# A nanobody against a charged surface of a fungal NAD(P)-binding domain

A surface rich in lysine, arginine and glutamate poses a chemical problem. Its charges are already well served by water, so a salt bridge may barely repay the cost of drying its partners, and nonpolar contact must be pieced together from side-chain stems and exposed backbone. The target here, an NAD(P)-binding domain-containing protein from Sordariomycetes, presents such a surface where helices, loops and strands meet.

Target sequence: MSTVLVAGGTGSIGRAIVEALVEQGKFKVTVLGRKSNAELEERLGARVIATDYGTVDGLVSILEENKVDTVISALGGLAPPDAEKALIHAAEASSVTRRFIPSVFGVKYRPEYA

Starting nanobody: QVQLVESGGGLVQAGGSLRLSCAASGSISRIYWMGWYRQAPGKQRELVAAINGKGIIDYADSVKGRFTLSRDNAKNTVYLQMNSLKPEDTAVYYCNVDYNDDYWGQGTQVTVSS

Every structure and every judgment about binding here comes from computation, not experiment. Residues are numbered sequentially along each chain, without an antibody numbering scheme. Each design is made from the best one so far, called the baseline.

In the starting model, the binder's CDR1 places Arg30 against target Glu42, Tyr32 against Glu41, Ala46 and Arg47, and Trp33 against Lys28. CDR2 follows the target from Val22 to Lys26, while Asp98 and Asp102 of CDR3 pair with target Arg47 and Lys28, respectively.

## Salt bridges and packing across the three loops

The first design, R30T + D98G, is predicted to destabilize the complex. It removes the binder side chains that pair with target Glu42 and Arg47, along with Asp98's packing against Lys28. Lost charge pairing is a plausible cause, but the variant cannot be placed reliably on the target. The starting sequence remains the baseline.

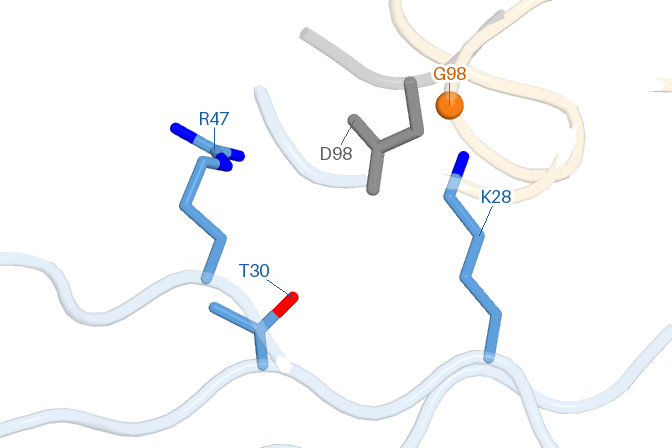
D98G, with the variant laid onto the earlier pose, shows the old side chain in gray, the new residue in orange and target Lys28, Thr30 and Arg47 in blue. Each close-up shows one of several predicted models, with close polar atoms joined by dashes; the text follows the consensus of the predictions, so the two can differ.

Y32F + I56V is predicted to stabilize the complex and becomes the baseline. Without the hydroxyl, binder Phe32 keeps the tyrosine's partners and adds target Gly45, while the shorter Val56 still covers target Glu23 and Gly25. Binder Arg30 gains packing and a salt bridge with Glu41, and Trp33 reaches Gly25. Glycine leaves its backbone accessible to a flat ring, so closer seating may explain the gain, though neither mutation is tested alone.

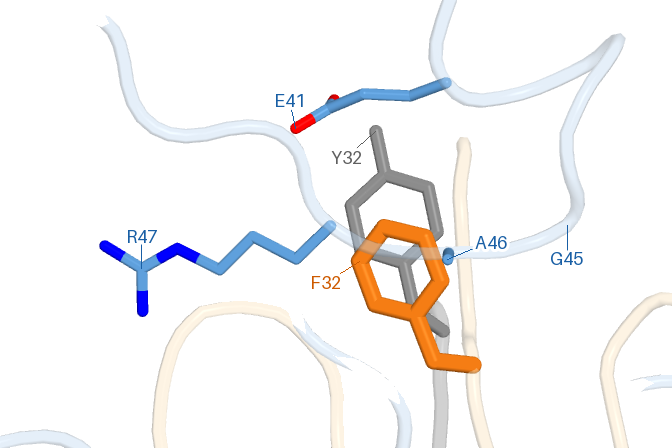
Y32F is shown with target Glu41, Gly45, Ala46 and Arg47.

With D58S + D102A, predicted stability is essentially unchanged, and the baseline stays. The binder gives up salt bridges to target Lys26 and Lys28, as well as some packing by Arg30 and Trp33. Ser58 only grazes the target, and Ala102 makes no lasting contact. These bridges may be worth little, or a new hydrogen bond from binder Asn96 to Lys28 may compensate.

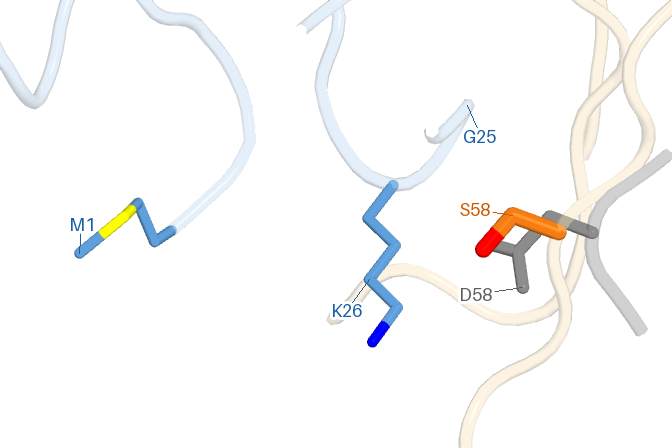
D58S is shown with target Met1, Gly25 and Lys26.

F32S + D58L is predicted to destabilize the complex severely and is dropped. Serine is too small to cover the phenylalanine's patch, and leucine cannot replace the aspartate's salt bridge to target Lys26. No dependable structure emerges to show which loss matters more.

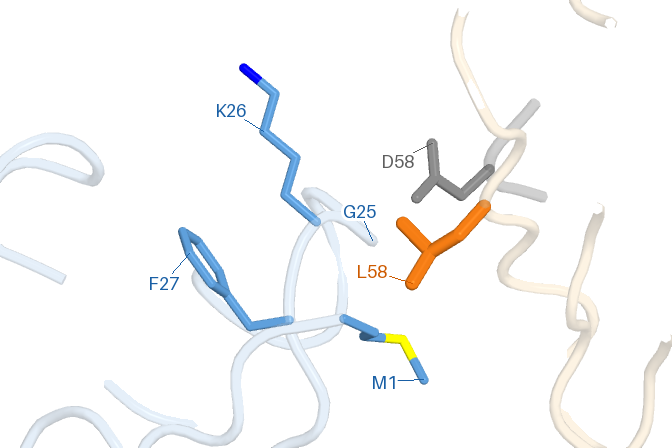
D58L is shown with target Met1, Gly25, Lys26 and Phe27.

Strong stabilization is predicted for D58N + Y99K, and both mutations join the baseline. Binder Asn58 loses the salt bridge to target Lys26 and only brushes that loop, and Arg30 loses its packing on Glu41. In CDR3, where Tyr99 had no persistent contact, Lys99 forms a backbone hydrogen bond to target Arg47. That bond does not use the lysine's charge, so a change in loop conformation may contribute. The contacts alone do not explain so large a gain.

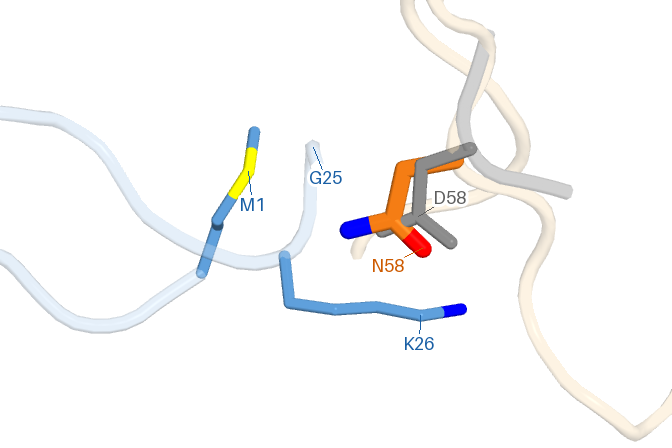
D58N is shown with target Met1, Gly25 and Lys26.

## CDR1 and the surfaces around target Gly45 and Gly25

R30K + F32L is predicted to destabilize the complex greatly. Binder Lys30 still rests against target Ala38 but lacks arginine's salt bridge to Glu41. Leu32 keeps Ala46 and Arg47 while releasing Glu41 and Gly45, and the neighboring Trp33 loses its hydrogen bond to the backbone of target Phe27. Preserving charge and hydrophobicity is apparently insufficient when shape changes, and the baseline stands.

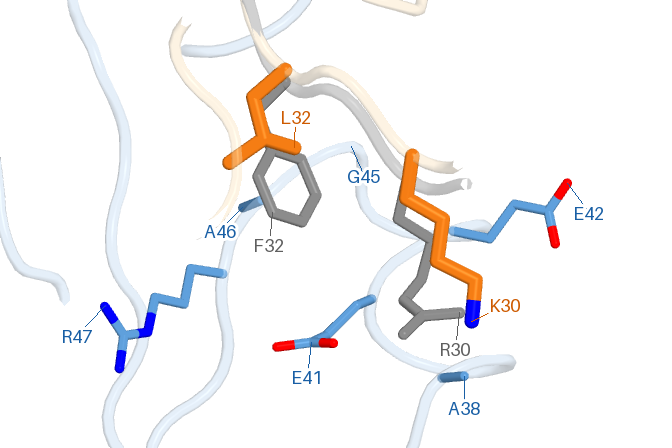
R30K + F32L is shown with target Ala38, Glu41, Glu42, Gly45, Ala46 and Arg47.

For F32N + V56I, the prediction is strong destabilization, so neither mutation is kept. The variant has no reliable bound arrangement. Isoleucine was accommodated at binder position 56 in the starting design, which points suspicion at the small polar amide replacing the ring over target Gly45.

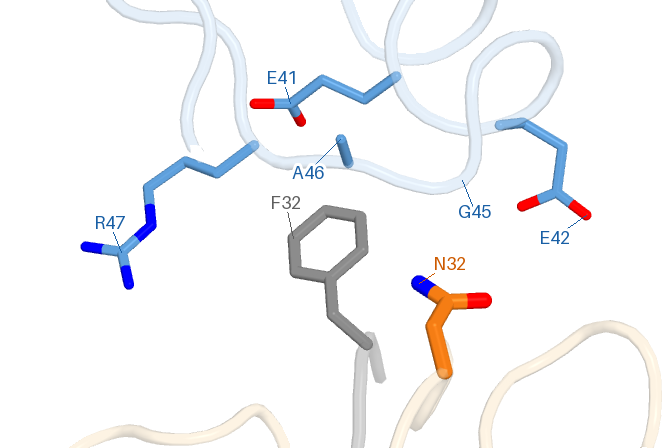
F32N, with the variant laid onto the earlier pose, is shown with target Glu41, Glu42, Gly45, Ala46 and Arg47.

F32G + W33D is predicted to destabilize the complex sharply and is discarded. Both CDR1 rings disappear, including the indole that lies against target Met1, Gly25, Phe27 and Lys28. An aspartate might in principle pair with Lys28, but it offers little packing surface, and the model finds no convincing placement.

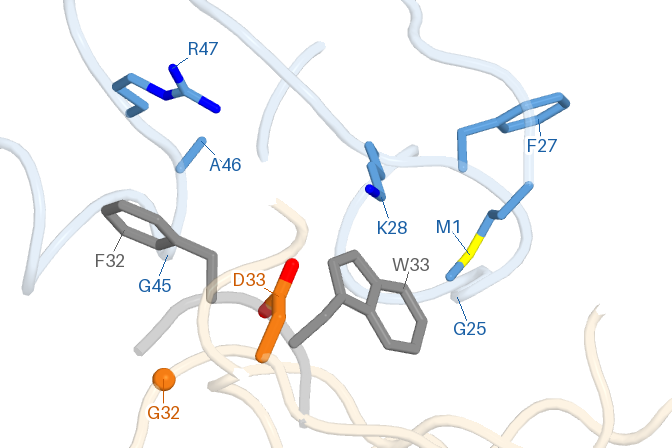
F32G + W33D, laid onto the earlier pose, is shown with target Met1, Gly25, Phe27, Lys28 and Gly45 to Arg47.

R30S + W33V is predicted to destabilize the complex, leaving the baseline in place. Binder Ser30 falls out of contact, and Val33 retains only target Lys28. Binder Ile31 moves onto Glu41, Gly45 and Arg47 as Phe32 loses most of its partners, suggesting a loop rearrangement that only partly compensates.

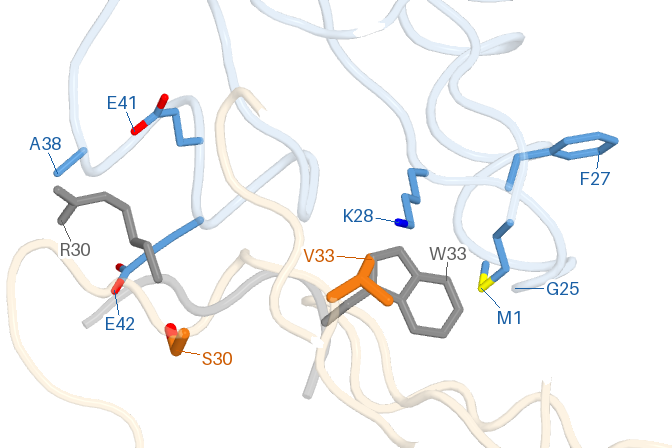
R30S + W33V is shown with target Met1, Gly25, Phe27, Lys28, Ala38, Glu41 and Glu42.

## CDR2 and the target's helix ends

A large destabilization is predicted for F32M + K54R, which is set aside. Binder Met32 touches the same residues as phenylalanine, and Arg54 preserves the packing on target Val22 and the hydrogen bond to Arg43's backbone. The cost may be indirect: despite new contacts by binder Asn58 and Asn96, Trp33 loses Met1, Gly25 and its bond to Phe27.

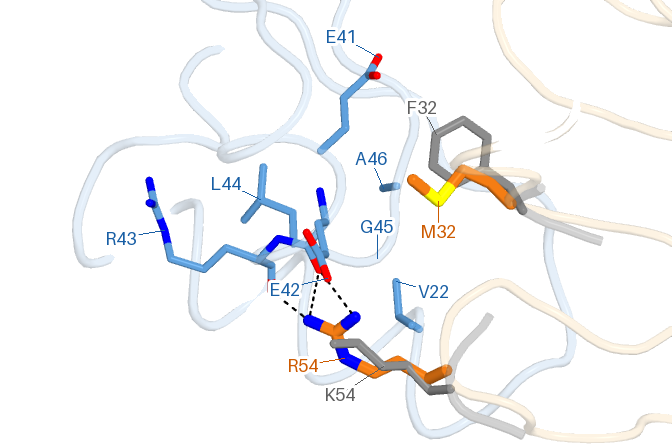
F32M + K54R is shown with target Val22 and Glu41 to Ala46.

V56T + N58W is predicted to destabilize the complex markedly and is not retained. Binder Thr56, valine's polar counterpart, keeps target Gly25 but loses Glu23. Trp58 settles against Gly25 and Lys26, while Trp33 leaves Met1 and Gly25 and Phe32 leaves Gly45. The added indole may compete with the existing one, and new backbone-directed hydrogen bonds from Arg30 and Trp33 do not rescue the design.

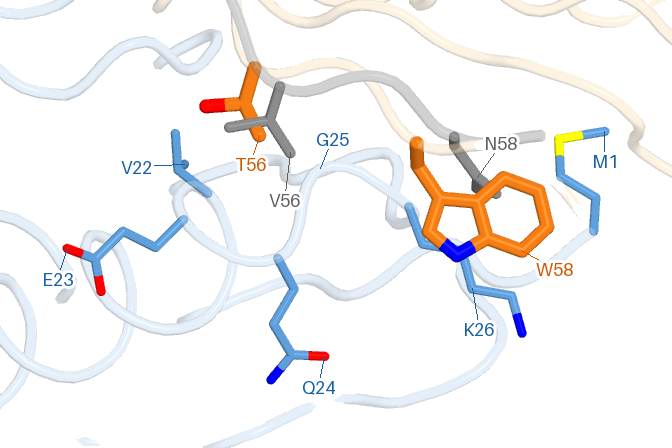
V56T + N58W is shown with target Met1 and Val22 to Lys26.

With A50E + V56T, the complex is predicted to be far less stable, and the baseline holds. Binder Ala50 lightly touches target Met1, so glutamate may bring a charge into cramped space, while threonine makes the contact near Glu23 more polar. Without a trustworthy pose, both explanations remain conjecture.

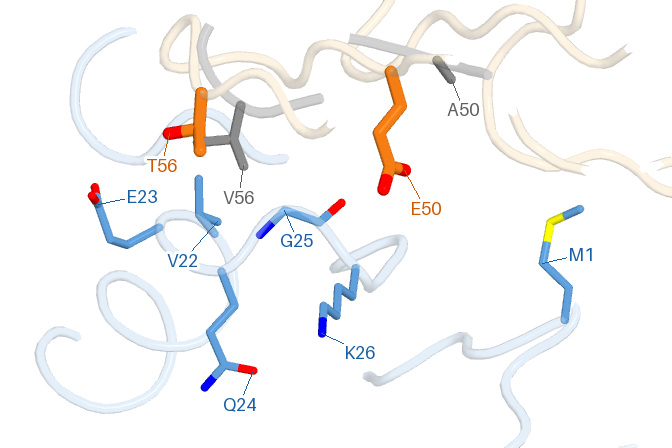
A50E + V56T is shown with target Met1 and Val22 to Lys26.

## CDR1 and CDR3 beside target Arg47

F32Y + W33I is predicted to destabilize the complex strongly and is rejected. Binder Ile33 retains target Met1 and Lys28 but has no side-chain donor for Phe27's backbone. Tyr32 makes no steady contact, Arg30 switches from Glu41 to Glu42, and Asp98 replaces Asp102 as Lys28's charged partner. Since tyrosine packed here in the starting design, its seating may depend on the adjacent tryptophan.

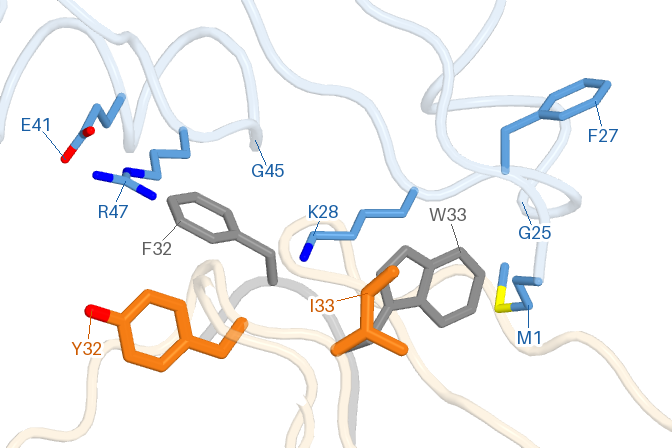
F32Y + W33I is shown with target Met1, Gly25, Phe27, Lys28, Glu41, Gly45 and Arg47.

Severe destabilization is predicted for R30P + F32G, which is also dropped. The mutations remove the salt bridge to target Glu41 and the ring beside it, and no credible pose results. Proline restricts the backbone and glycine loosens it, so CDR1 may also change shape.

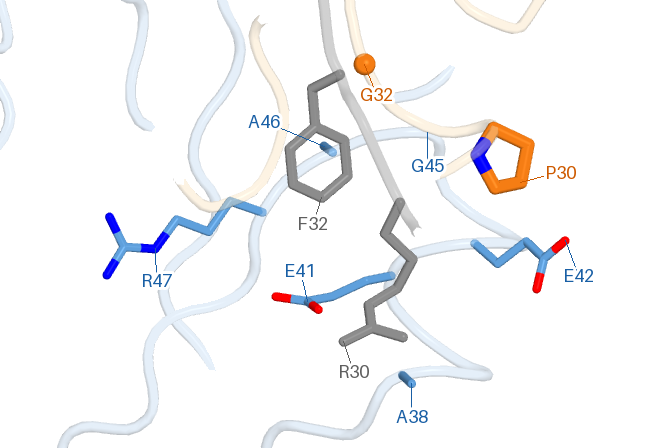
R30P + F32G is shown with target Ala38, Glu41, Glu42, Gly45, Ala46 and Arg47.

F32L + D102R is predicted to destabilize the complex greatly, so the baseline is unchanged. Binder Leu32 misses target Gly45 and Ala46, Trp33 loses Gly25, and Arg30 shifts to Glu42. Arg102 forfeits the salt bridge to target Lys28 and only skims Glu65. Poorer packing and charge reversal could both contribute.

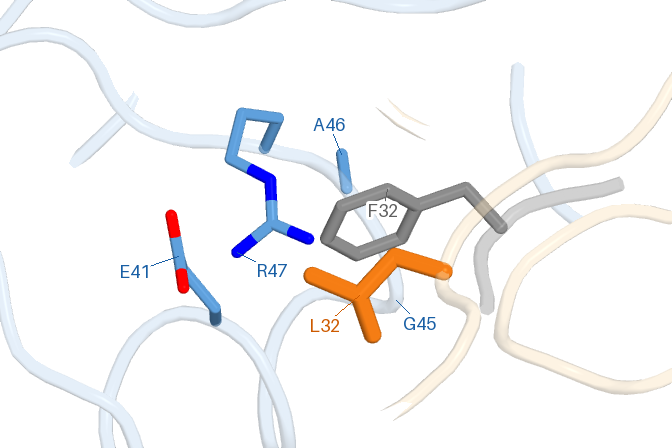
F32L is shown with target Glu41, Gly45, Ala46 and Arg47.

G53S + N100D is predicted to stabilize the complex and is carried forward. Binder Ser53 adds a faint contact with target Gly45, and Asp100 keeps asparagine's backbone hydrogen bond to Arg47. Negative charge near that arginine, or a less flexible CDR2, could help, but the nearly unchanged contacts do not settle the cause.

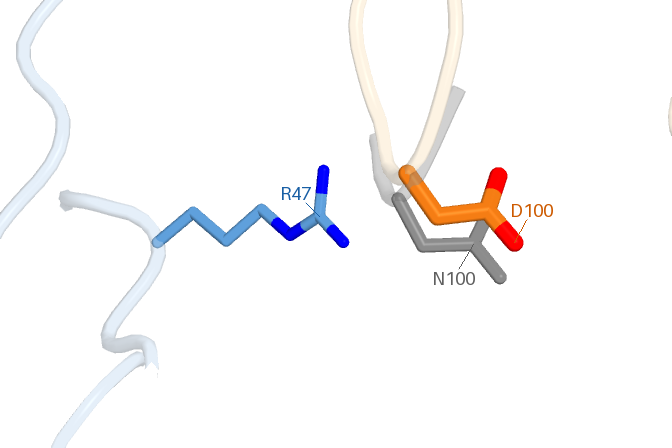
N100D is shown with target Arg47.

## The interface as a whole

The best design carries Y32F + G53S + I56V + D58N + Y99K + N100D. Its interface is modelled with confidence, and its complex is predicted to be much more stable than the starting one.

Final nanobody: QVQLVESGGGLVQAGGSLRLSCAASGSISRIFWMGWYRQAPGKQRELVAAINSKGVINYADSVKGRFTLSRDNAKNTVYLQMNSLKPEDTAVYYCNVDKDDDYWGQGTQVTVSS

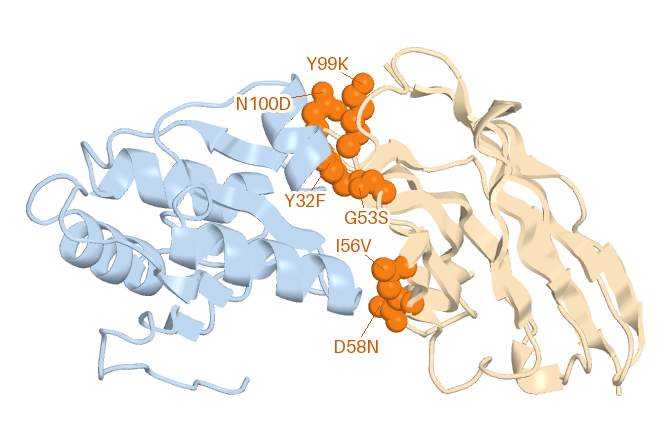
The whole final complex is shown with the target in pale blue, the binder in pale orange and side chains that differ from the start as orange spheres.

Because mutations come in pairs, preferences at single positions are inferences. The predictions most consistently favor an aromatic pair in the binder's CDR1: Phe32 across target Glu41, Gly45, Ala46 and Arg47, and Trp33 against the Gly25 loop, hydrogen bonded to Phe27's backbone. Beside them, they favor arginine at position 30 for target Glu41 and a compact nonpolar residue at 56 for Glu23 and Gly25.

Around this center, the favored binder reaches the target's backbone through polar residues at Asn52, Lys54 and Asn58, with a small serine at 53. Its CDR3 carries Lys99, packs Asp98 against target Lys28, bonds to Arg47 through Asp100's backbone, and pairs Asp102 with Lys28 and Lys67.

The predictions disfavor designs with small, polar or aliphatic replacements for either ring, and, less conclusively, bulk at 58, threonine at 56, glutamate at 50 or arginine at 54 or 102. They favor preserving aromatic fit and backbone hydrogen bonds over keeping every possible salt bridge.